Target, a response regulator receiver protein from Desulfovibrionaceae: MRILVVEDSNTSRMYLQEILKDVTGKETHIGCAASGEEALEKFEERRLAGKGYNLIFMDIILPGIDGLQTLEKIRDIEQKNQTPEDLKSKAIITTALDDATKASRAFFQCEAISYITKPITVEKIQAELNKFGLI

Starting nanobody binder, numbered sequentially: EVQLVESGGGLVQAGGSLRLFCAASGFDVEPNIIAWLRQAPGKRREWVALINQRGKRDYAKSVKDRFTISRDNAKNTVSLQMNSLKPEDTAIYFCAKADIEEPMSVRSWGQGTQVTVSS

The two are predicted to dock like this:
């Protein structure tokens, strides 16, 4: 499994990495980005290398372009490259925002599979990964 | 068996109006998020409008103040009133269902309803 974590807080990013290593095991590759722009660079770099990310954790609040804008651009990359539907990256939004508008954009426009409000816990991550058959 | 069936599409002149309907079966529209999406030729599907379980409505910027989403719980339908139509609104329109645990169960957008706006 290849996971990209996009979160500008170093503490929050490291915590999510620890949870993911615990839940998904030692063979999982976890890439990190602190901004939307960095996320796009890493997504494209791994895609071109034939080792693209399967799963993305995306915080909405990021410096520069926000997380939904970032994910929308990732979807544009996948469409331009005609990525098969079953190989498109799965996206989970993490956010402090409880906003129906952001939730609807995450699901319908950005094609997220889940929208998780902070605080992030092992229990929340395990539940969502199990729900979608990722563990 | 969850089904969403779109209707009401057609050809209309720019500046005109059209009303789309989404008929639901196998579930109730009220406790769910129902959305309208559209897909123009050569573009990926985009969100147009939604109505959530509390009746809050929201719209894409490109259609705000021109389109109105409504829910009729007695008929178990969702409708989209489209006013002041523009050629760029030309697309196949789909309705879709989502909730928090299953972000999208898209059973009706296989065919959709065509809206064509002529200049």
């Amino acid at each position: 499994m290849r996971i990209l974590v996009v979160e500008d807080s170093n503490t929050s990013r490291m915590y999510l990495q620890e949870i993911l290593k615990d839940v998904t095991g030692k063979e999982t590759h976890i890439g990190c980005a602190a901004s939307g722009e960095e996320a796009l660079e890493k997504f494209e770099e791994r895609r071109l290398a034939g080792k693209g990310y399967n799963l993305i954790f995306m915080d909405i609040i990021l410096p520069g372009i926000d997380g939904l804008q970032t994910l929308e651009k990732i979807r544009d990359i996948e469409q331009k490259n005609q990525t098969p539907e079953d190989l498109k990256s799965k996206a989970i939004i993490t956010t402090a925002l409880d906003d129906a508008t952001k939730a609807s954009r995450a699901f319908f426009q950005c094609e997220a599979i889940s929208y998780i409000t902070k605080p992030i816990t092992v229990e929340k991550i395990q539940a969502e990964l199990n729900k979608f058959g990722l563990i | 068996e969850v089904q969403l069936v779109e209707s009401g599409g057609g050809l209309v002149q720019a500046g005109g109006s059209l009303r789309l309907f989404c008929a639901a079966s196998g579930f109730d529209v009220e406790p769910n998020i129902i959305a309208w999406l559209r897909q123009a030729p050569g573009k990926r599907r985009e969100w147009v409008a939604l109505i959530n379980q509390r009746g809050k409505r929201d719209y894409a910027k490109s259609v705000k103040d021109r389109f109105t989403i409504s829910r009729d719980n007695a008929k178990n339908t969702v409708s989209l009133q489209m006013n002041s139509l523009k050629p760029e609104d030309t697309a196949i329109y789909f309705c879709a269902k989502a909730d928090i645990e299953e972000p999208m169960s898209v059973r009706s957008w296989g065919q959709g309803t065509q809206v064509t706006v002529s200049s």

All structures and outcomes here are computed predictions, not measurements.

## Trial 1

With phenylalanine in place of Ile33, glycine in place of Ala98 and tyrosine in place of Met104, does the nanobody bind more or less avidly?

Prediction: Less avidly, it seems. Neither the starting design nor this CDR1 and CDR3 variant docks reliably, so contacts cannot explain why.

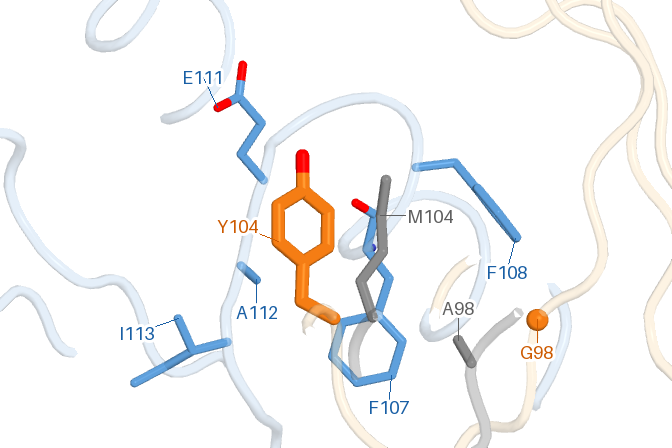
Tyrosine in place of Met104 and glycine in place of Ala98 (old gray, new orange), near target Phe107 and Phe108 (blue). In every panel, a dashed line is a polar contact in that particular model; the discussion ignores those that don't recur across predictions.

## Trial 2

What's the verdict on phenylalanine in place of Ala96, glutamine in place of Ile100 and serine in place of Glu102, all in CDR3?

Prediction: Unfavourable, with weaker binding. The binder's placement remains too uncertain to suggest a cause, and the starting design stays the parent sequence.

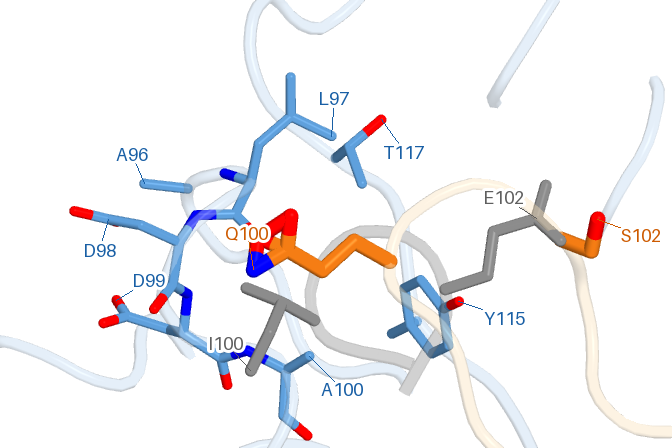
Glutamine in place of Ile100 and serine in place of Glu102, overlaid near target Ala100 and Tyr115.

## Trial 3

Is valine in place of the binder's Ile33, with glycine in place of Pro103, deleterious to binding?

Prediction: No; it is advantageous, and both enter the parent sequence. The binder now docks credibly, with Val33 against target Ser104 and Gly103 grazing target Ser114, Glu128 and Lys131. A smaller CDR1 side chain or a more flexible CDR3 may let it settle.

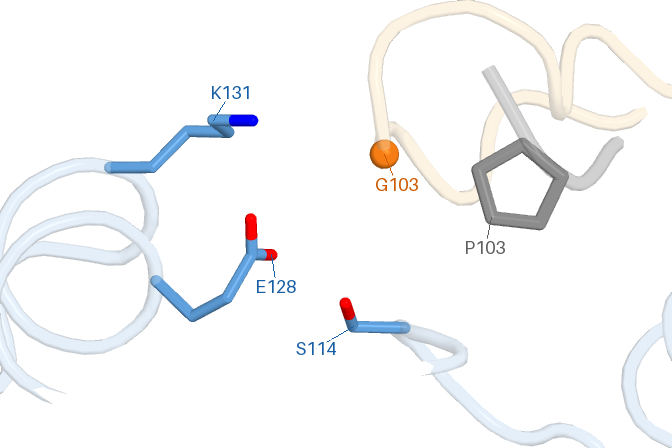
Glycine in place of Pro103, overlaid near target Ser114, Glu128 and Lys131.

## Trial 4

With glycine in place of Asp58 in CDR2 and aspartate in place of Ser105 in CDR3, is binding tightened or loosened?

Prediction: Greatly loosened, by the look of it. Asp58 rests on target Thr101 and forms a salt bridge with target Arg105, which glycine cannot do. Aspartate may also bring unwelcome charge to where Ser105 brushes target Phe107.

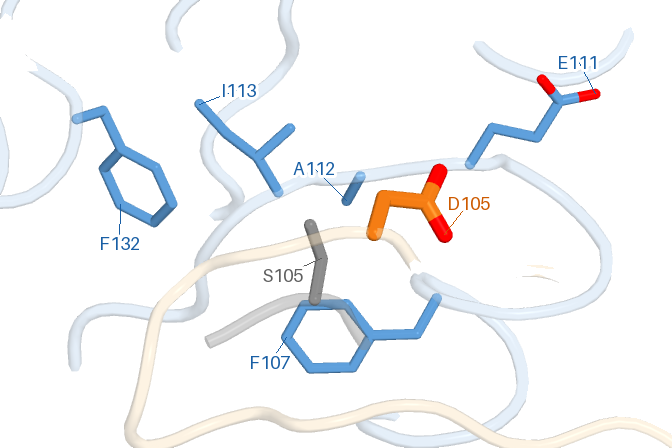
Aspartate in place of Ser105, near target Phe107 and Glu111.

## Trial 5

With leucine in place of Ala98, proline in place of Glu102 and aspartate in place of Met104, does the nanobody bind more or less avidly?

Prediction: Less avidly, it seems. In the parent sequence, Ala98 meets target Phe108, Glu102's backbone hydrogen-bonds to target Lys131, and Met104 skims target Phe107, Ile113 and Phe132. The variant cannot be placed reliably, and no single replacement can be blamed.

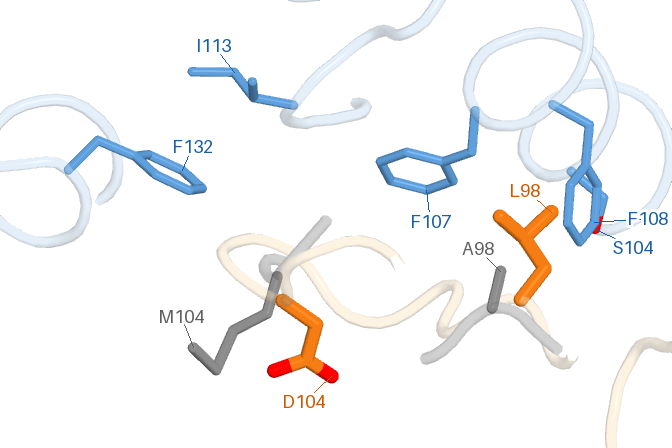
Aspartate in place of Met104 and leucine in place of Ala98, overlaid near target Phe107 and Phe108.

## Trial 6

What's the verdict on a binder with tryptophan in place of Val33, tyrosine in place of Leu50 and aspartate in place of Arg107?

Prediction: Unfavourable, with much weaker binding. Val33 and Leu50 lie against the target helix around Ser104, where large rings may not fit. Aspartate probably also forfeits Arg107's hydrogen bond to the target's Phe107 backbone and its contact with target Phe108.

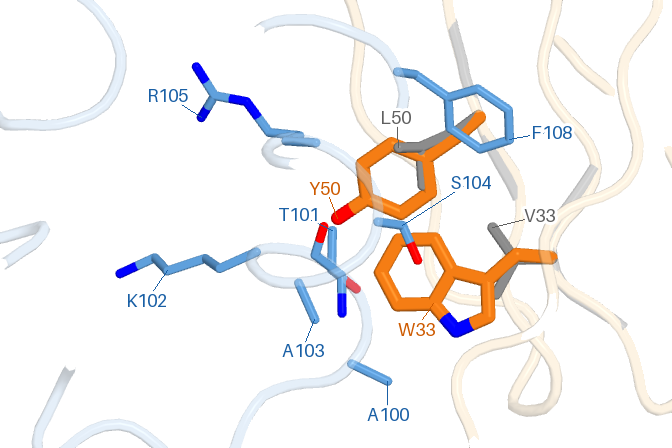
Tyrosine in place of Leu50 and tryptophan in place of Val33, overlaid near target Ser104 and Arg105.

## Trial 7

Is proline in place of the binder's Glu102, with aspartate in place of Met104, deleterious to binding?

Prediction: Yes, deleterious, even with Ala98 retained. Docking again becomes uncertain. Proline may distort the backbone that bonds to target Lys131, or aspartate may suit methionine's hydrophobic surroundings poorly.

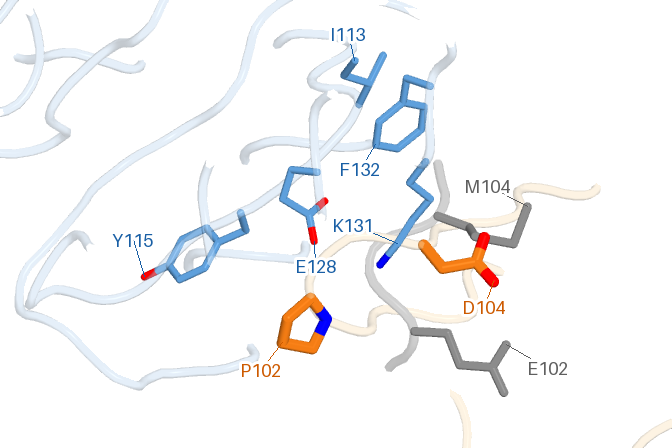
Aspartate in place of Met104 and proline in place of Glu102, overlaid near target Ile113 and Lys131.

## Trial 8

With lysine in place of Val33, tyrosine in place of Lys97 and aspartate in place of Glu102, is the nanobody's binding tightened or loosened?

Prediction: Loosened, by the look of it. A long, charged lysine may fit badly where Val33 meets target Ser104, whereas Lys97 only grazes target Phe108. Without a dependable model of the variant, this remains conjecture.

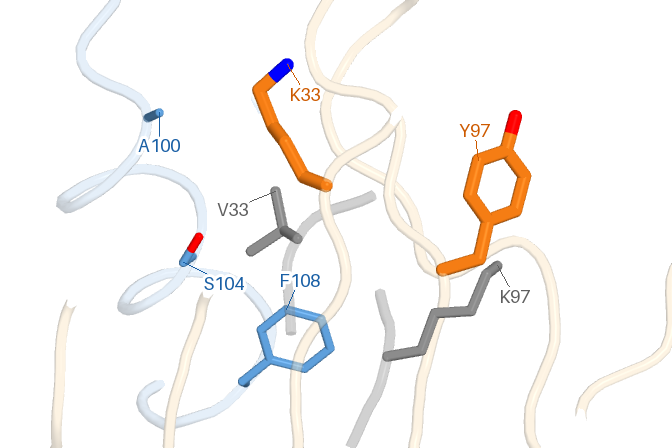
Lysine in place of Val33 and tyrosine in place of Lys97, near target Ser104 and Phe108.

## Trial 9

With threonine in place of Asn52 and arginine in place of Asp99, does the nanobody bind more or less avidly?

Prediction: More avidly, it seems, and both are kept. In CDR2, Asn52's hydrogen bond to target Thr101 gives way to light contact with target Ala100, Thr101 and Ser104. Position 99 has no stable partner before or after, so the contacts leave the gain unexplained.

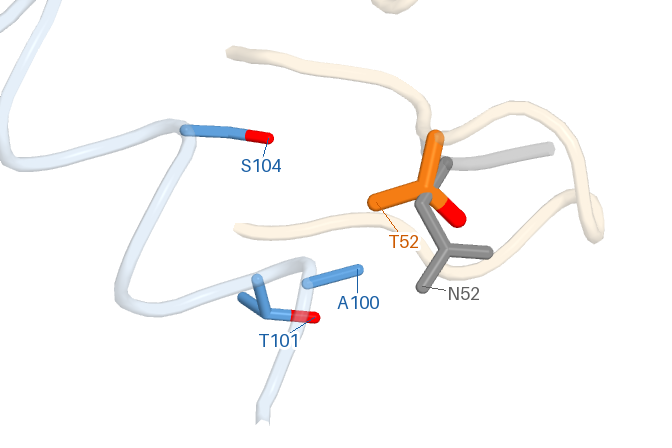
Threonine in place of Asn52, near target Ala100, Thr101 and Ser104.

## Trial 10

What's the verdict on serine in place of the binder's Leu50 and phenylalanine in place of its Ser105?

Prediction: Unfavourable, with weaker binding. Serine is probably too small and polar to reproduce Leu50's packing against target Ser104 and Arg105. Ser105 has no lasting contact to lose, though a bulky ring there could disturb CDR3.

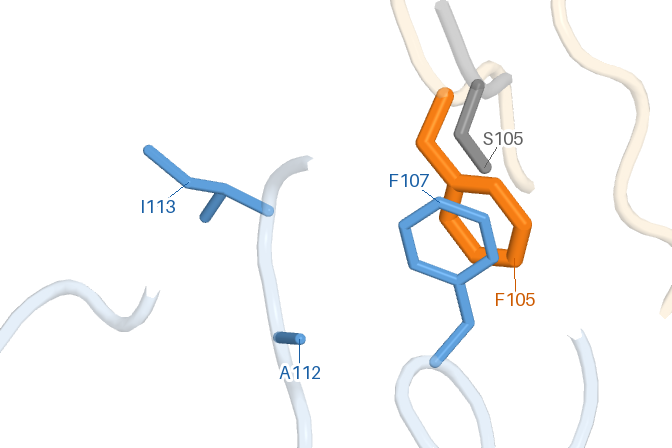
Phenylalanine in place of Ser105, overlaid near target Phe107 and Ile113.

## Trial 11

Are leucine in place of Ala98, leucine in place of Ile100 and isoleucine in place of Arg107, all in CDR3, deleterious to binding?

Prediction: No; together they are advantageous and join the parent sequence. Leu98 keeps alanine's contact with target Phe108 and adds target Ser104 and Phe107. Leu100 extends its reach from target Phe107 to target Ala100, Ala103 and Tyr115. Ile107 trades a hydrogen bond to target Phe107's backbone for packing against that residue, while unchanged Glu102 gains contact with target Ile116 and hydrogen bonds to target Thr117. Fuller hydrophobic coverage plausibly contributes.

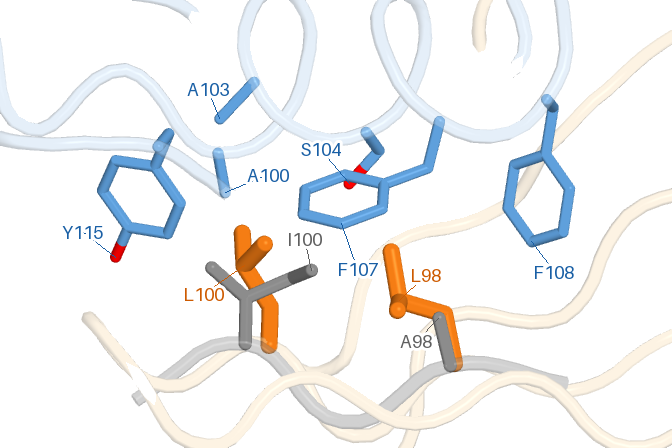
Leucines in place of Ile100 and Ala98, near target Phe107, Phe108 and Tyr115.

## Trial 12

With leucines in place of the binder's Val33 and Thr52, is binding tightened or loosened?

Prediction: Greatly loosened, by the look of it. Val33 lightly touches target Ser104 and Phe108, and Thr52 skims target Ala100 and Thr101. Light contact need not mean spare room: longer side chains may push the helix away.

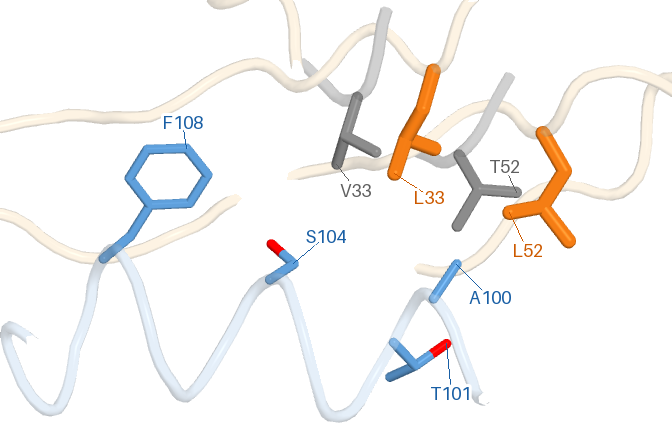
Leucines in place of Thr52 and Val33, near target Thr101 and Ser104.

## Trial 13

With isoleucine in place of Leu100 and tyrosine in place of Glu102, does the nanobody bind more or less avidly?

Prediction: Far less avidly, it seems. Glu102 lies along a target strand, hydrogen-bonding to its Thr117, and forms a salt bridge with target Lys124 that tyrosine cannot supply. Isoleucine, branching nearer the backbone, may also lose Leu100's broad packing.

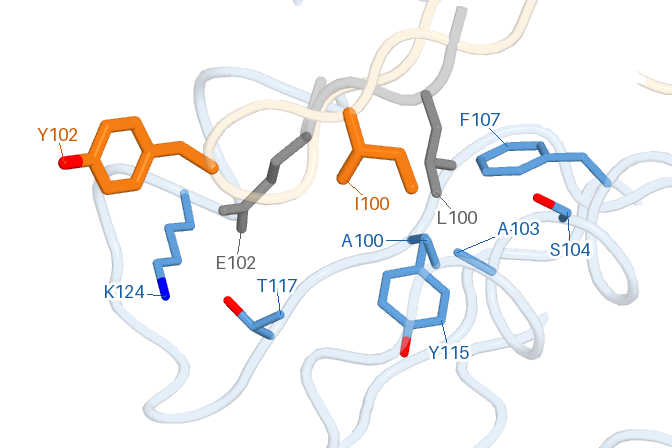
Isoleucine in place of Leu100 and tyrosine in place of Glu102, near target Tyr115, Thr117 and Lys124.

## Trial 14

What's the verdict on a binder with tyrosine in place of Leu50, threonine in place of Asp58 and arginine in place of Leu98?

Prediction: Unfavourable, with far weaker binding. Threonine lacks the charge to pair with target Arg105, tyrosine may crowd target Ser104, and arginine puts charge where leucine covers target Phe107 and Phe108. Any of these could contribute.

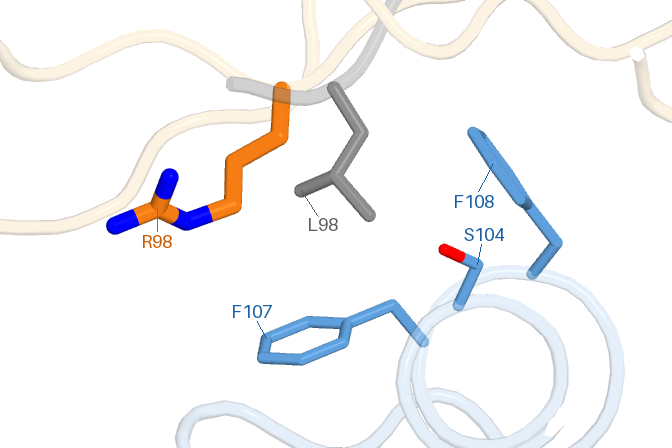
Arginine in place of Leu98, overlaid near target Ser104, Phe107 and Phe108.

## Trial 15

Is valine in place of the binder's Glu101, with aspartate in place of Met104, deleterious to binding?

Prediction: No; it is advantageous, and both carry forward. Asp104 forms a salt bridge with target Lys131, which methionine merely brushes, while position 101 grazes target Tyr115 either way. The bridge is a plausible cause. The same aspartate features in the losses of trials 5 and 7, but alongside Pro102 and in a different parent sequence.

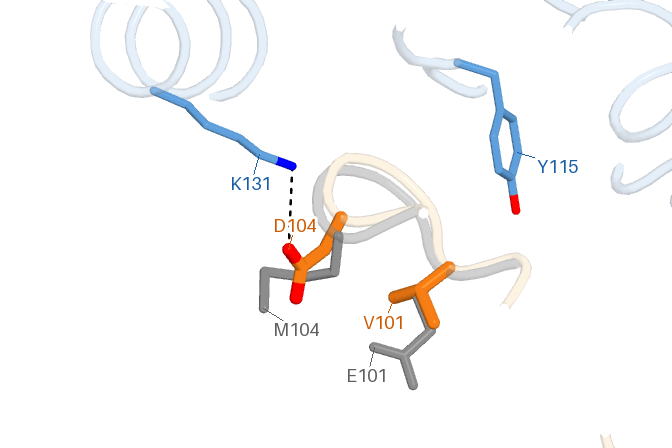
Aspartate in place of Met104 and valine in place of Glu101, near target Tyr115 and Lys131.

## Trial 16

With phenylalanine in place of Asn32, threonine in place of Lys56 and glutamate in place of Val106, is the nanobody's binding tightened or loosened?

Prediction: Tightened, by the look of it, and all three are kept. The contacts do not show why. Positions 32 and 106 stay without stable partners, position 56 still skims target Thr101, and Ile107 loses its packing against target Phe107.

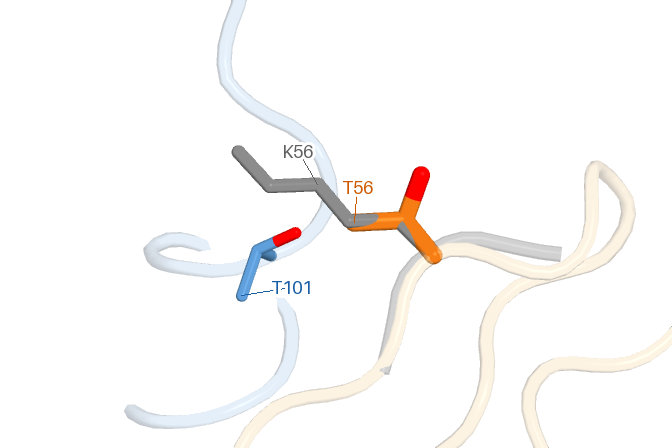
Threonine in place of Lys56, near target Thr101.

## Trial 17

With tyrosine in place of Thr52, histidine in place of Leu100 and tyrosine in place of Ser105, does the nanobody bind more or less avidly?

Prediction: Far less avidly, it seems. The binder shifts: Tyr105 takes over Leu100's hydrophobic site, both it and His100 hydrogen-bond to target Asp98, and Tyr52 makes only light contact. Binder Arg44, Trp47 and Leu50 lose their packing against target Gln79, Arg105 and Ser104 respectively, which may outweigh the new contacts.

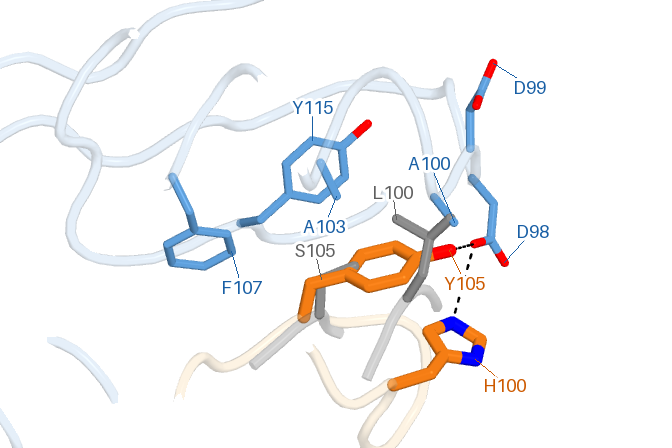
Tyrosine in place of Ser105 and histidine in place of Leu100, overlaid near target Asp98, Phe107 and Tyr115.

## Trial 18

What's the verdict on a binder with methionine in place of Ile34, aspartate in place of Arg54 and proline in place of Glu102?

Prediction: Neutral. Binding is about unchanged, and the parent sequence stands. Positions 34 and 54 make no lasting contact. Pro102 still rests on target Tyr115 and Thr117 but lacks glutamate's hydrogen bonds and salt bridge. New packing by Leu50 on target Phe108 and Ile107 on target Phe107 may compensate.

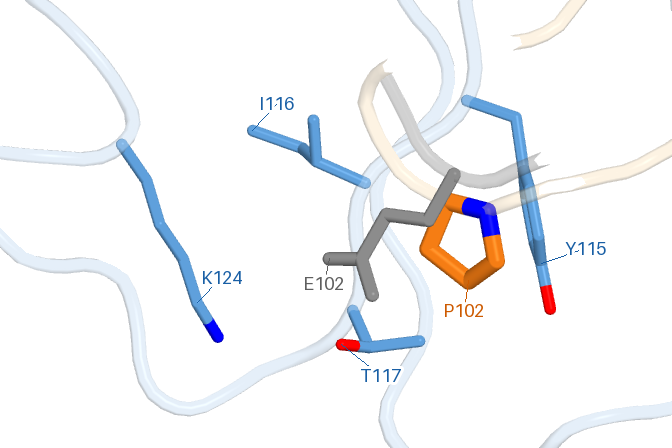
Proline in place of Glu102, near target Tyr115, Thr117 and Lys124.

## What the target wants

The best design combines the replacements from trials 3, 9, 11, 15 and 16. Its interface is confidently modelled, and it is predicted to bind far better than the start.

Final sequence: EVQLVESGGGLVQAGGSLRLFCAASGFDVEPFVIAWLRQAPGKRREWVALITQRGTRDYAKSVKDRFTISRDNAKNTVSLQMNSLKPEDTAIYFCAKLRLVEGDSEISWGQGTQVTVSS

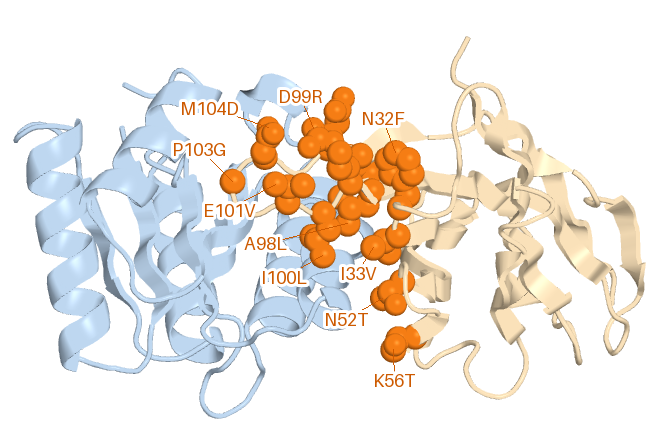
The final complex, with the target pale blue, the binder pale orange and the replaced side chains as orange spheres.

The predictions favour hydrophobic cover for the target helix bearing Phe107 and Phe108. Binder Leu98 touches both rings, Leu100 spans target Phe107 and Tyr115, and binder Ala35, Leu37, Trp47, Ala96 and Ile107 surround target Phe108.

Around this core they favour complementary charges: binder Asp58 with target Arg105, Asp104 with target Lys131, and framework Arg44 with target Glu72 and Asp76. Binder Glu102 and Gly103 hydrogen-bond along the target's Tyr115 to Thr117 strand. Glu102 also pairs with target Lys124, although proline is tolerated there in one combination.

The predictions favour compact side chains at binder positions 33, 52 and 105, and disfavour combinations that replace Leu50, remove Asp58's charge, or put polar residues at 98 or 100. Because every trial changes several residues, each of these preferences is an inference.